Q: The target is the DNA-binding transcriptional regulator BolA: MLLKGTIVDIIKTIEEKLRDSIGVIDINIIDESAKHVDHYFASSSTLPSHIKLVLISNDFSGMSSLKRHKLIYELLKSEIEQVHAISLNLYTHSEYNLKNK

The starting binder is a nanobody, numbered sequentially along its chain: EVQLVESGGGLVQAGGSLRLFCAASGFTISSYSMAWLRQAPGKRREWVAYINREGSTKYADSVRDRFTISRDNAKNTVSLQMNSLKPEDTAIYFCAATDTPNIRPILILILVDHWGQGTQVTVSS

A: Every structure and outcome here comes from computational prediction of the interface, not from measurement.

Q: What does T100L, in the binder's CDR3 loop, do?

A: It ranks lower than the starting design, which remains the reference. T100 rests against target M63 and hydrogen-bonds to target K67. Leucine has no hydroxyl for that bond, but the binder cannot be placed reliably, so the cause is uncertain.

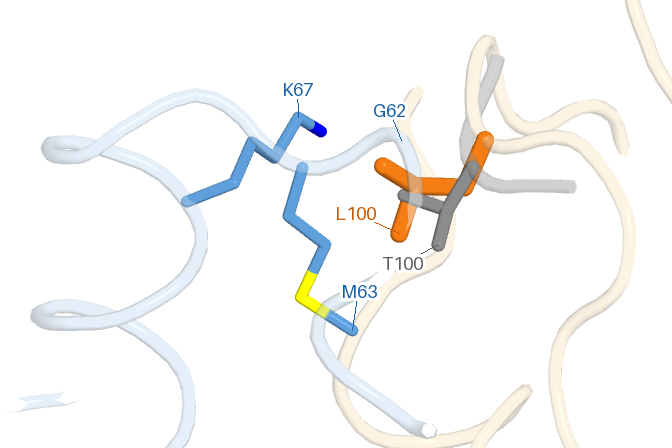
T100L near target G62, M63 and K67, with the old side chain gray, the new one orange and target residues blue. Each close-up shows one of several predicted models, with close polar atoms joined by dashes; the text goes by what most predictions agree on, which may be fewer bonds.

Q: And T100I?

A: This is predicted to bind better and becomes the reference. I100 lies against target M63 and K67, and binder L111 gains contact with M63, although the hydrogen bonds from binder positions 98, 100 and 111 to K67 disappear. Isoleucine, like threonine and unlike leucine, branches next to the backbone, so it may add nonpolar surface while keeping a shape that fits.

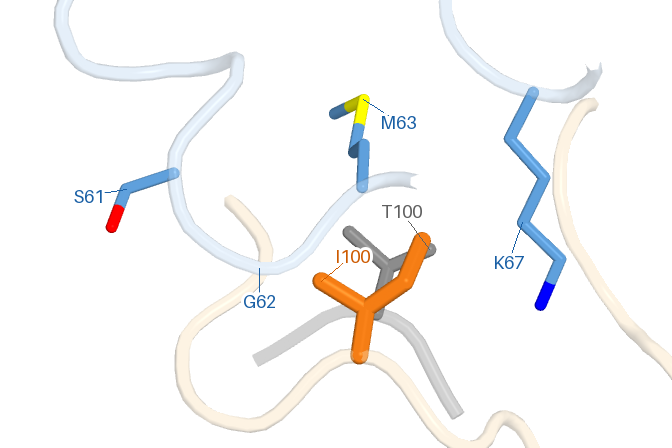
T100I beside target S61, G62, M63 and K67.

Q: How do P101K and R104Y fare together in CDR3?

A: They rank far lower. In the reference, P101 meets target G62, while R104 touches target I22 and forms a salt bridge with target D59. The new design has no dependable placement, and the pair alone cannot show which edit matters.

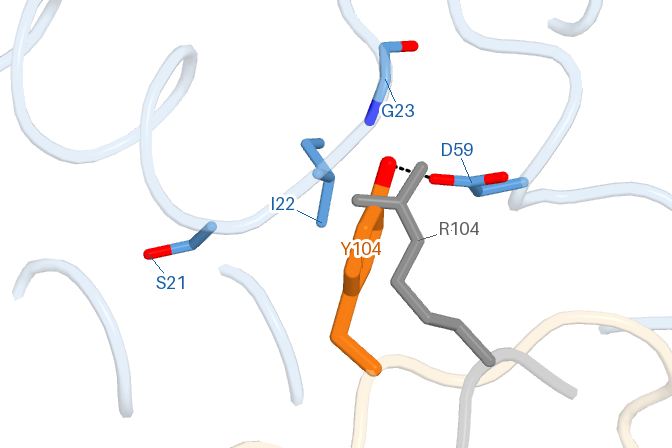
R104Y with target S21, I22, G23 and D59.

Q: What about R104Y alone?

A: It also underperforms badly in silico, so this edit suffices for a large loss. Its contacts are unresolved, but a neutral tyrosine cannot replace arginine's charge pairing with target D59, a likely reason.

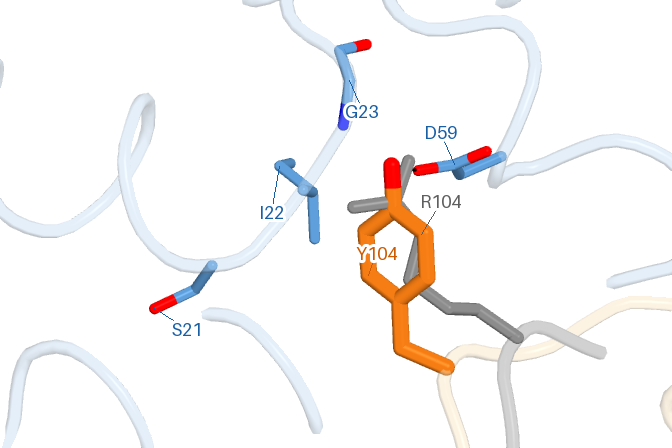
R104Y near target I22 and D59.

Q: What happens with L111R, further along CDR3?

A: Predicted binding is much worse. L111 sits against target M63 and K67, and with arginine no trustworthy arrangement emerges. A positive charge probably suits neither the nonpolar methionine nor the like-charged lysine.

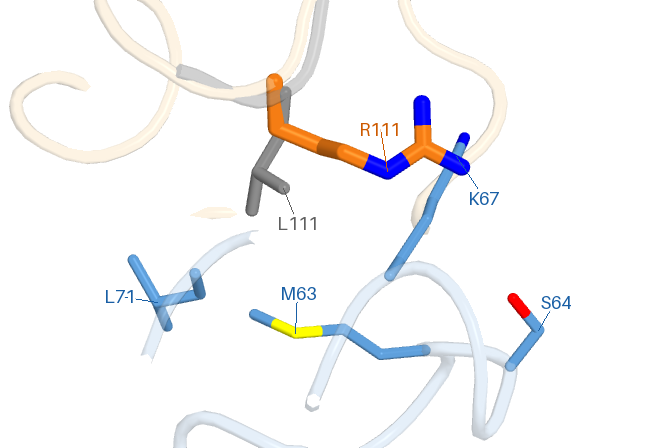
L111R overlaid on the reference pose, with target M63, S64, K67 and L71.

Q: And the CDR3 pair T98Y and D99W?

A: It is computed to be strongly unfavorable. T98 only grazes target K67, whereas D99 forms a salt bridge with it. The variant's position is uncertain; lost charge or the bulk of two aromatic side chains could be responsible.

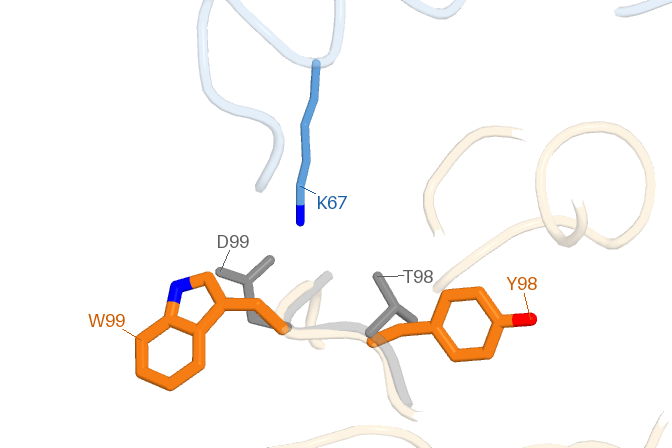
T98Y and D99W overlaid on the reference pose, beside target K67.

Q: How does D99Y do with I110T?

A: The design ranks far lower and has no reliable fit. It gives up the D99 salt bridge to target K67 and shrinks CDR3's I110, which lies along target helix residues L71, E74 and L75. Either change could matter.

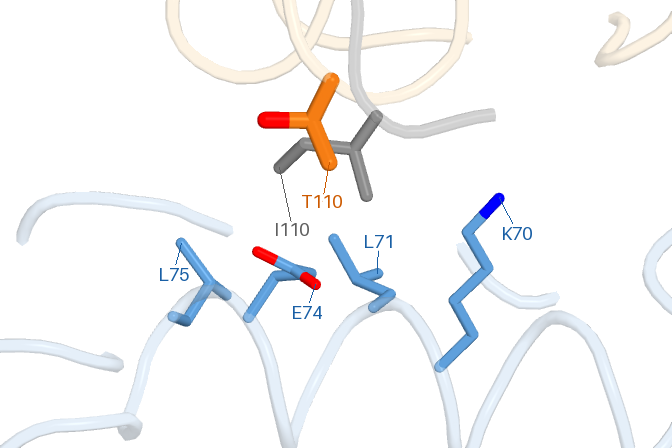
I110T beside target K70, L71, E74 and L75.

Q: What does reversing a charge with R104E do?

A: It is predicted to diminish binding sharply. The new contacts cannot be read with confidence, but glutamate would put a negative charge where arginine pairs with target D59, plausibly turning attraction into repulsion.

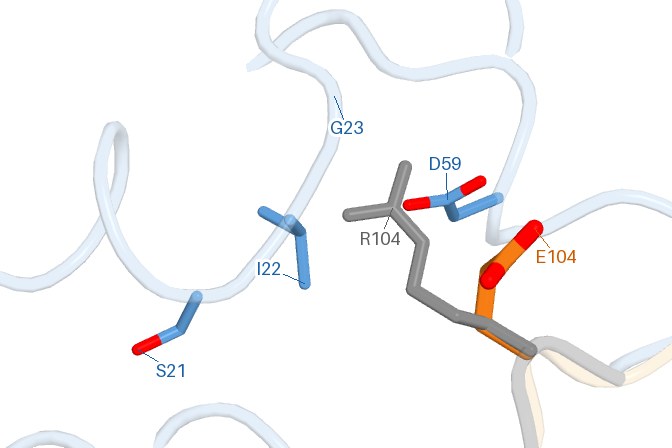
R104E with target S21, I22, G23 and D59.

Q: What about R53V in CDR2 with L109E in CDR3?

A: This design outperforms the reference in silico, and both edits carry forward. Neither position holds a consistent contact with the target before or after, so the contacts do not explain the gain.

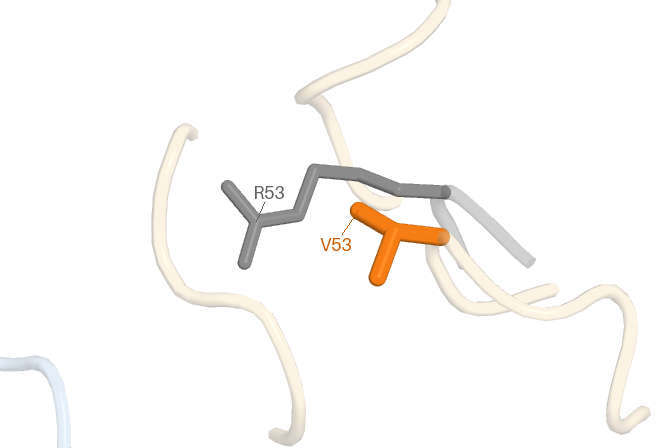
R53V, with no target residue close enough to draw.

Q: How do R104K and I110G compare with that reference?

A: They rank far lower, leaving the complex poorly defined. In the reference, R104 bridges to target D59, while I110 touches target L71 and E74 and makes a backbone hydrogen bond to target K70. Lysine keeps the charge with less reach, and glycine removes a side chain and may loosen the loop. Their effects cannot be separated.

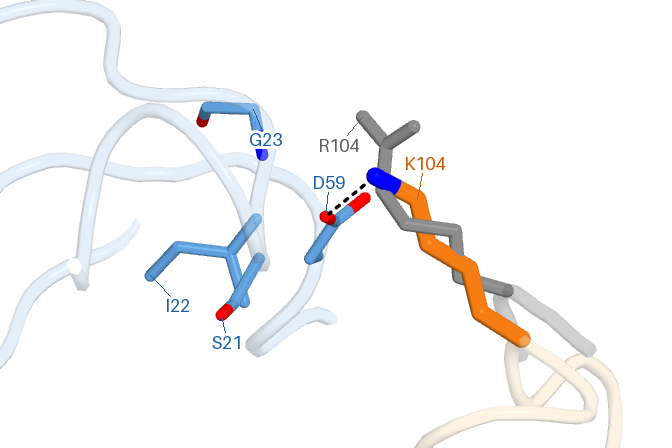
R104K near target S21, I22, G23 and D59.

Q: And P101S?

A: It is predicted to bind worse. Proline's faint contact with target G62 is gone with serine, and binder L111 loses its contact with target K67. The rigid proline may help hold CDR3 in shape.

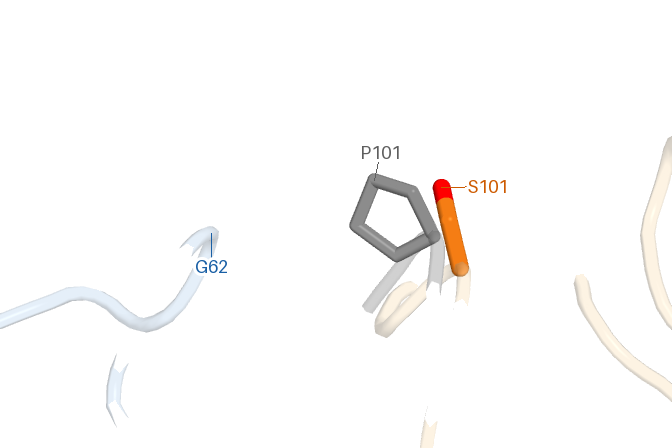
P101S beside target G62.

Q: What does L107F do in CDR3?

A: It is predicted to boost binding and joins the reference. Leucine contacts only target L71; phenylalanine keeps that and reaches target I22 and D59 too. Binder I110 also settles against target K70. The larger ring appears to span a patch that leucine only partly covers.

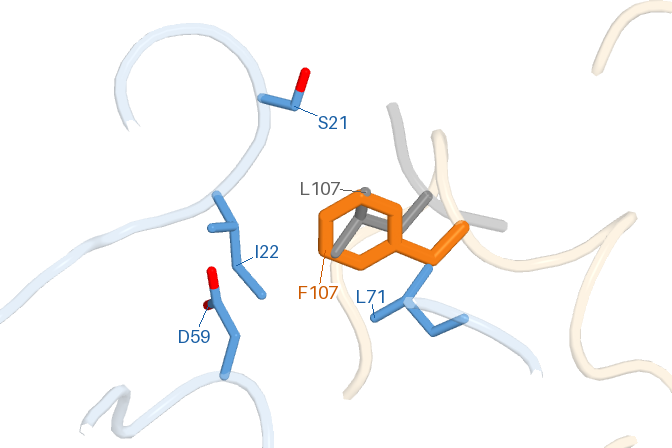
L107F among target S21, I22, D59 and L71.

Q: How does L111D fare?

A: It underperforms by a wide margin in silico. L111 now nestles among target M63, K67, K70 and L71, and aspartate yields no credible placement despite the nearby lysines. Since arginine also ranks far lower, this site probably favors nonpolar contact, including with the lysines' hydrocarbon stems, over either charge.

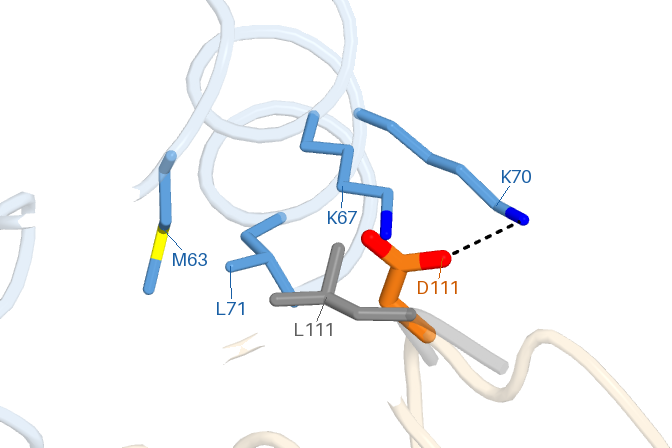
L111D among target M63, K67, K70 and L71.

Q: And D99I with R104K?

A: The pair is computed to be highly unfavorable, with no clear binding geometry. Isoleucine cannot keep the salt bridge to target K67, and lysine may not reproduce arginine's bridge to target D59. Neither edit is isolated here.

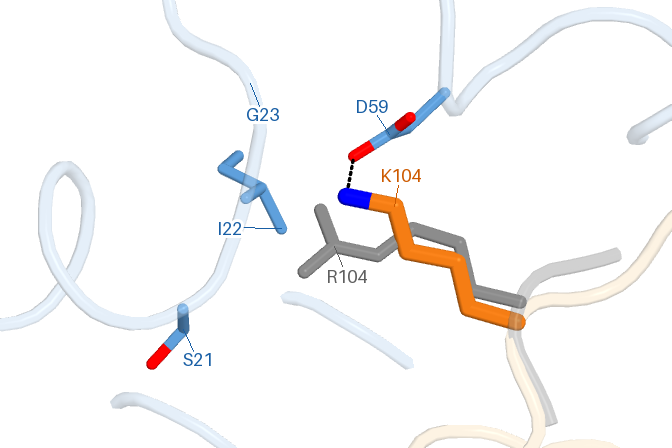
R104K beside target I22 and D59.

Q: What comes of I106Q and V112A, both in CDR3?

A: The design ranks higher and becomes the reference. I106 only brushes target S21, Q106 has no lasting target contact, and position 112 has none in either form. The contacts leave this improvement unexplained.

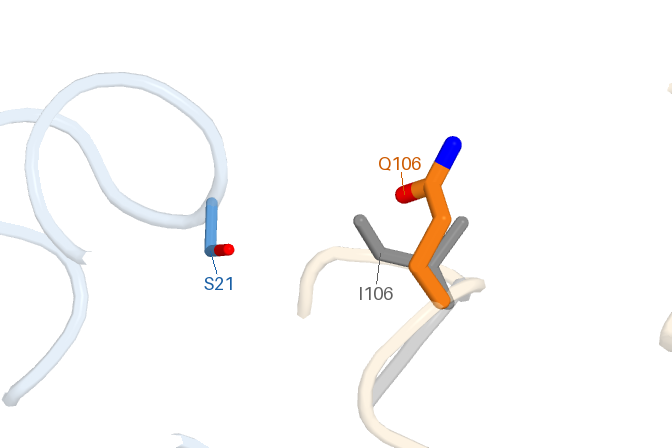
I106Q near target S21.

Q: What about R104F?

A: It is predicted to bind far worse. Phenylalanine still lies against target D59, but the salt bridge and the contact with target I22 are lost. Together with tyrosine and glutamate, this suggests that filling the space without a positive charge is not enough.

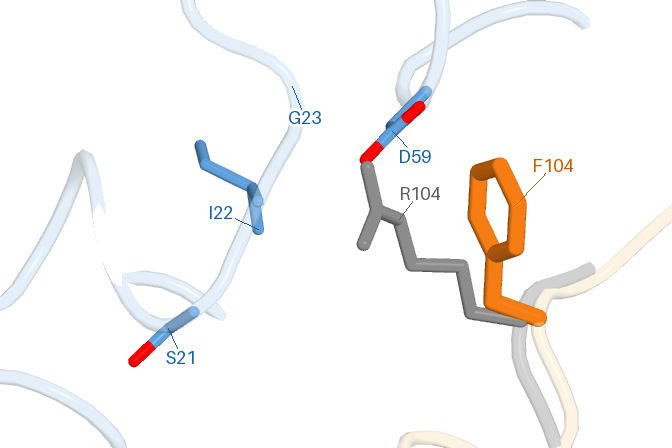
R104F with target S21, I22, G23 and D59.

Q: How do R104L and F107K do together?

A: They rank far below the reference, and the binder's placement is unreliable. Leucine cannot pair with the charge of target D59, and lysine replaces the ring spanning target I22, D59 and L71. Offering a positive charge from position 107 does not appear to compensate.

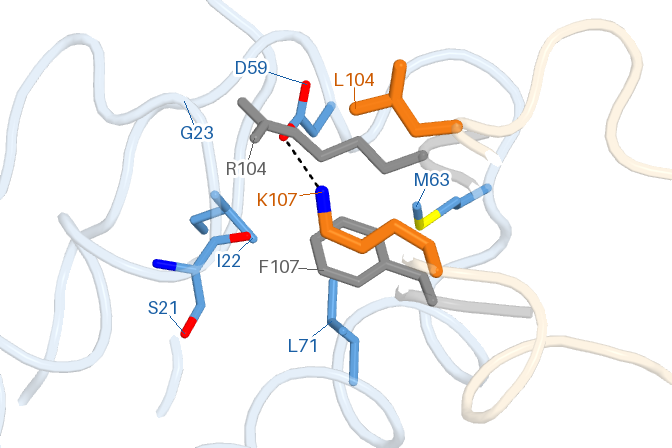
R104L and F107K near target I22, D59, M63 and L71.

Q: What if I100T and F107L restore two starting residues?

A: Predicted binding falls steeply. T100 keeps target M63 but loses K67, L107 keeps target I22 and L71 but loses D59, and binder L111 no longer rests on target K67 or K70. Binder T98 regains its hydrogen bond to K67, and binder P101 and I110 pick up target G62 and L75, respectively. These gains apparently do not offset the lost packing.

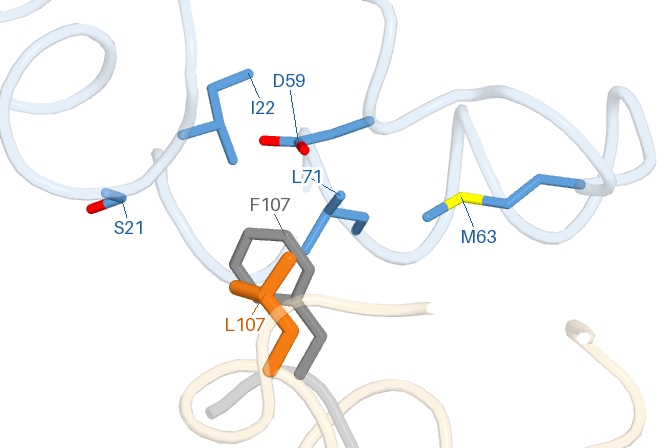
F107L among target S21, I22, D59, M63 and L71.

Q: And L111I?

A: It ranks lower. Leucine fits against target M63, K67, K70 and L71, whereas isoleucine merely skims M63, K67 and L71. The two are the same size and both nonpolar, so shape seems to matter here as well.

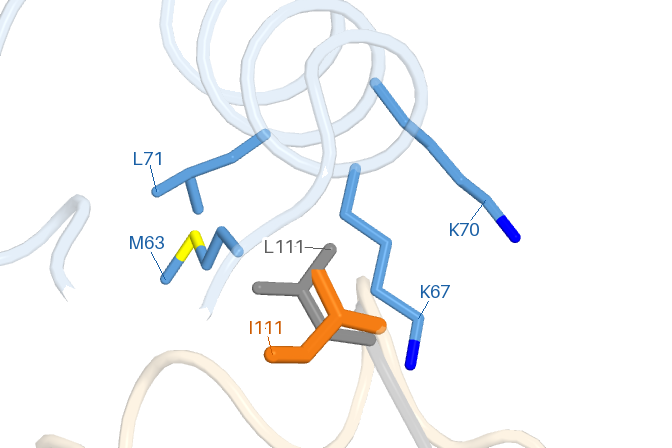
L111I beside target M63, K67, K70 and L71.

Q: Which design is best overall?

A: The one carrying R53V, T100I, I106Q, L107F, L109E and V112A ranks far above the start and has a confidently predicted interface: EVQLVESGGGLVQAGGSLRLFCAASGFTISSYSMAWLRQAPGKRREWVAYINVEGSTKYADSVRDRFTISRDNAKNTVSLQMNSLKPEDTAIYFCAATDIPNIRPQFIEILADHWGQGTQVTVSS

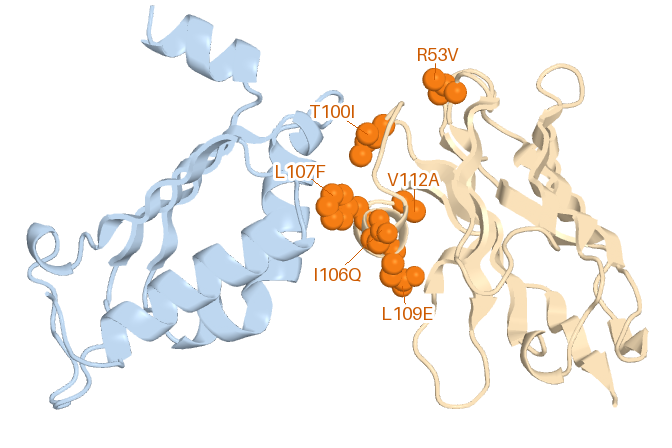
The whole final complex, with the target pale blue, the binder pale orange and side chains that differ from the start as orange spheres.

Q: What does this target want from a binder?

A: The predictions favor a CDR3 that combines salt bridges with closely fitted nonpolar side chains. Binder R104 pairs with target D59, and the binder's acidic D99 and D113 pair with target K67, though D99 changes only alongside other edits and D113 is never varied.

For packing, they favor isoleucine at binder position 100 against target M63 and K67, phenylalanine at 107 across target I22, D59 and L71, and leucine at 111 among target M63, K67, K70 and L71. Binder I110 adds contact with target K70, L71 and E74, plus a backbone hydrogen bond to K70, and proline is preferred to serine at binder position 101.

They argue against aromatic or acidic residues at binder position 104, either charge at 111, and treating leucine and isoleucine as interchangeable at 100 or 111.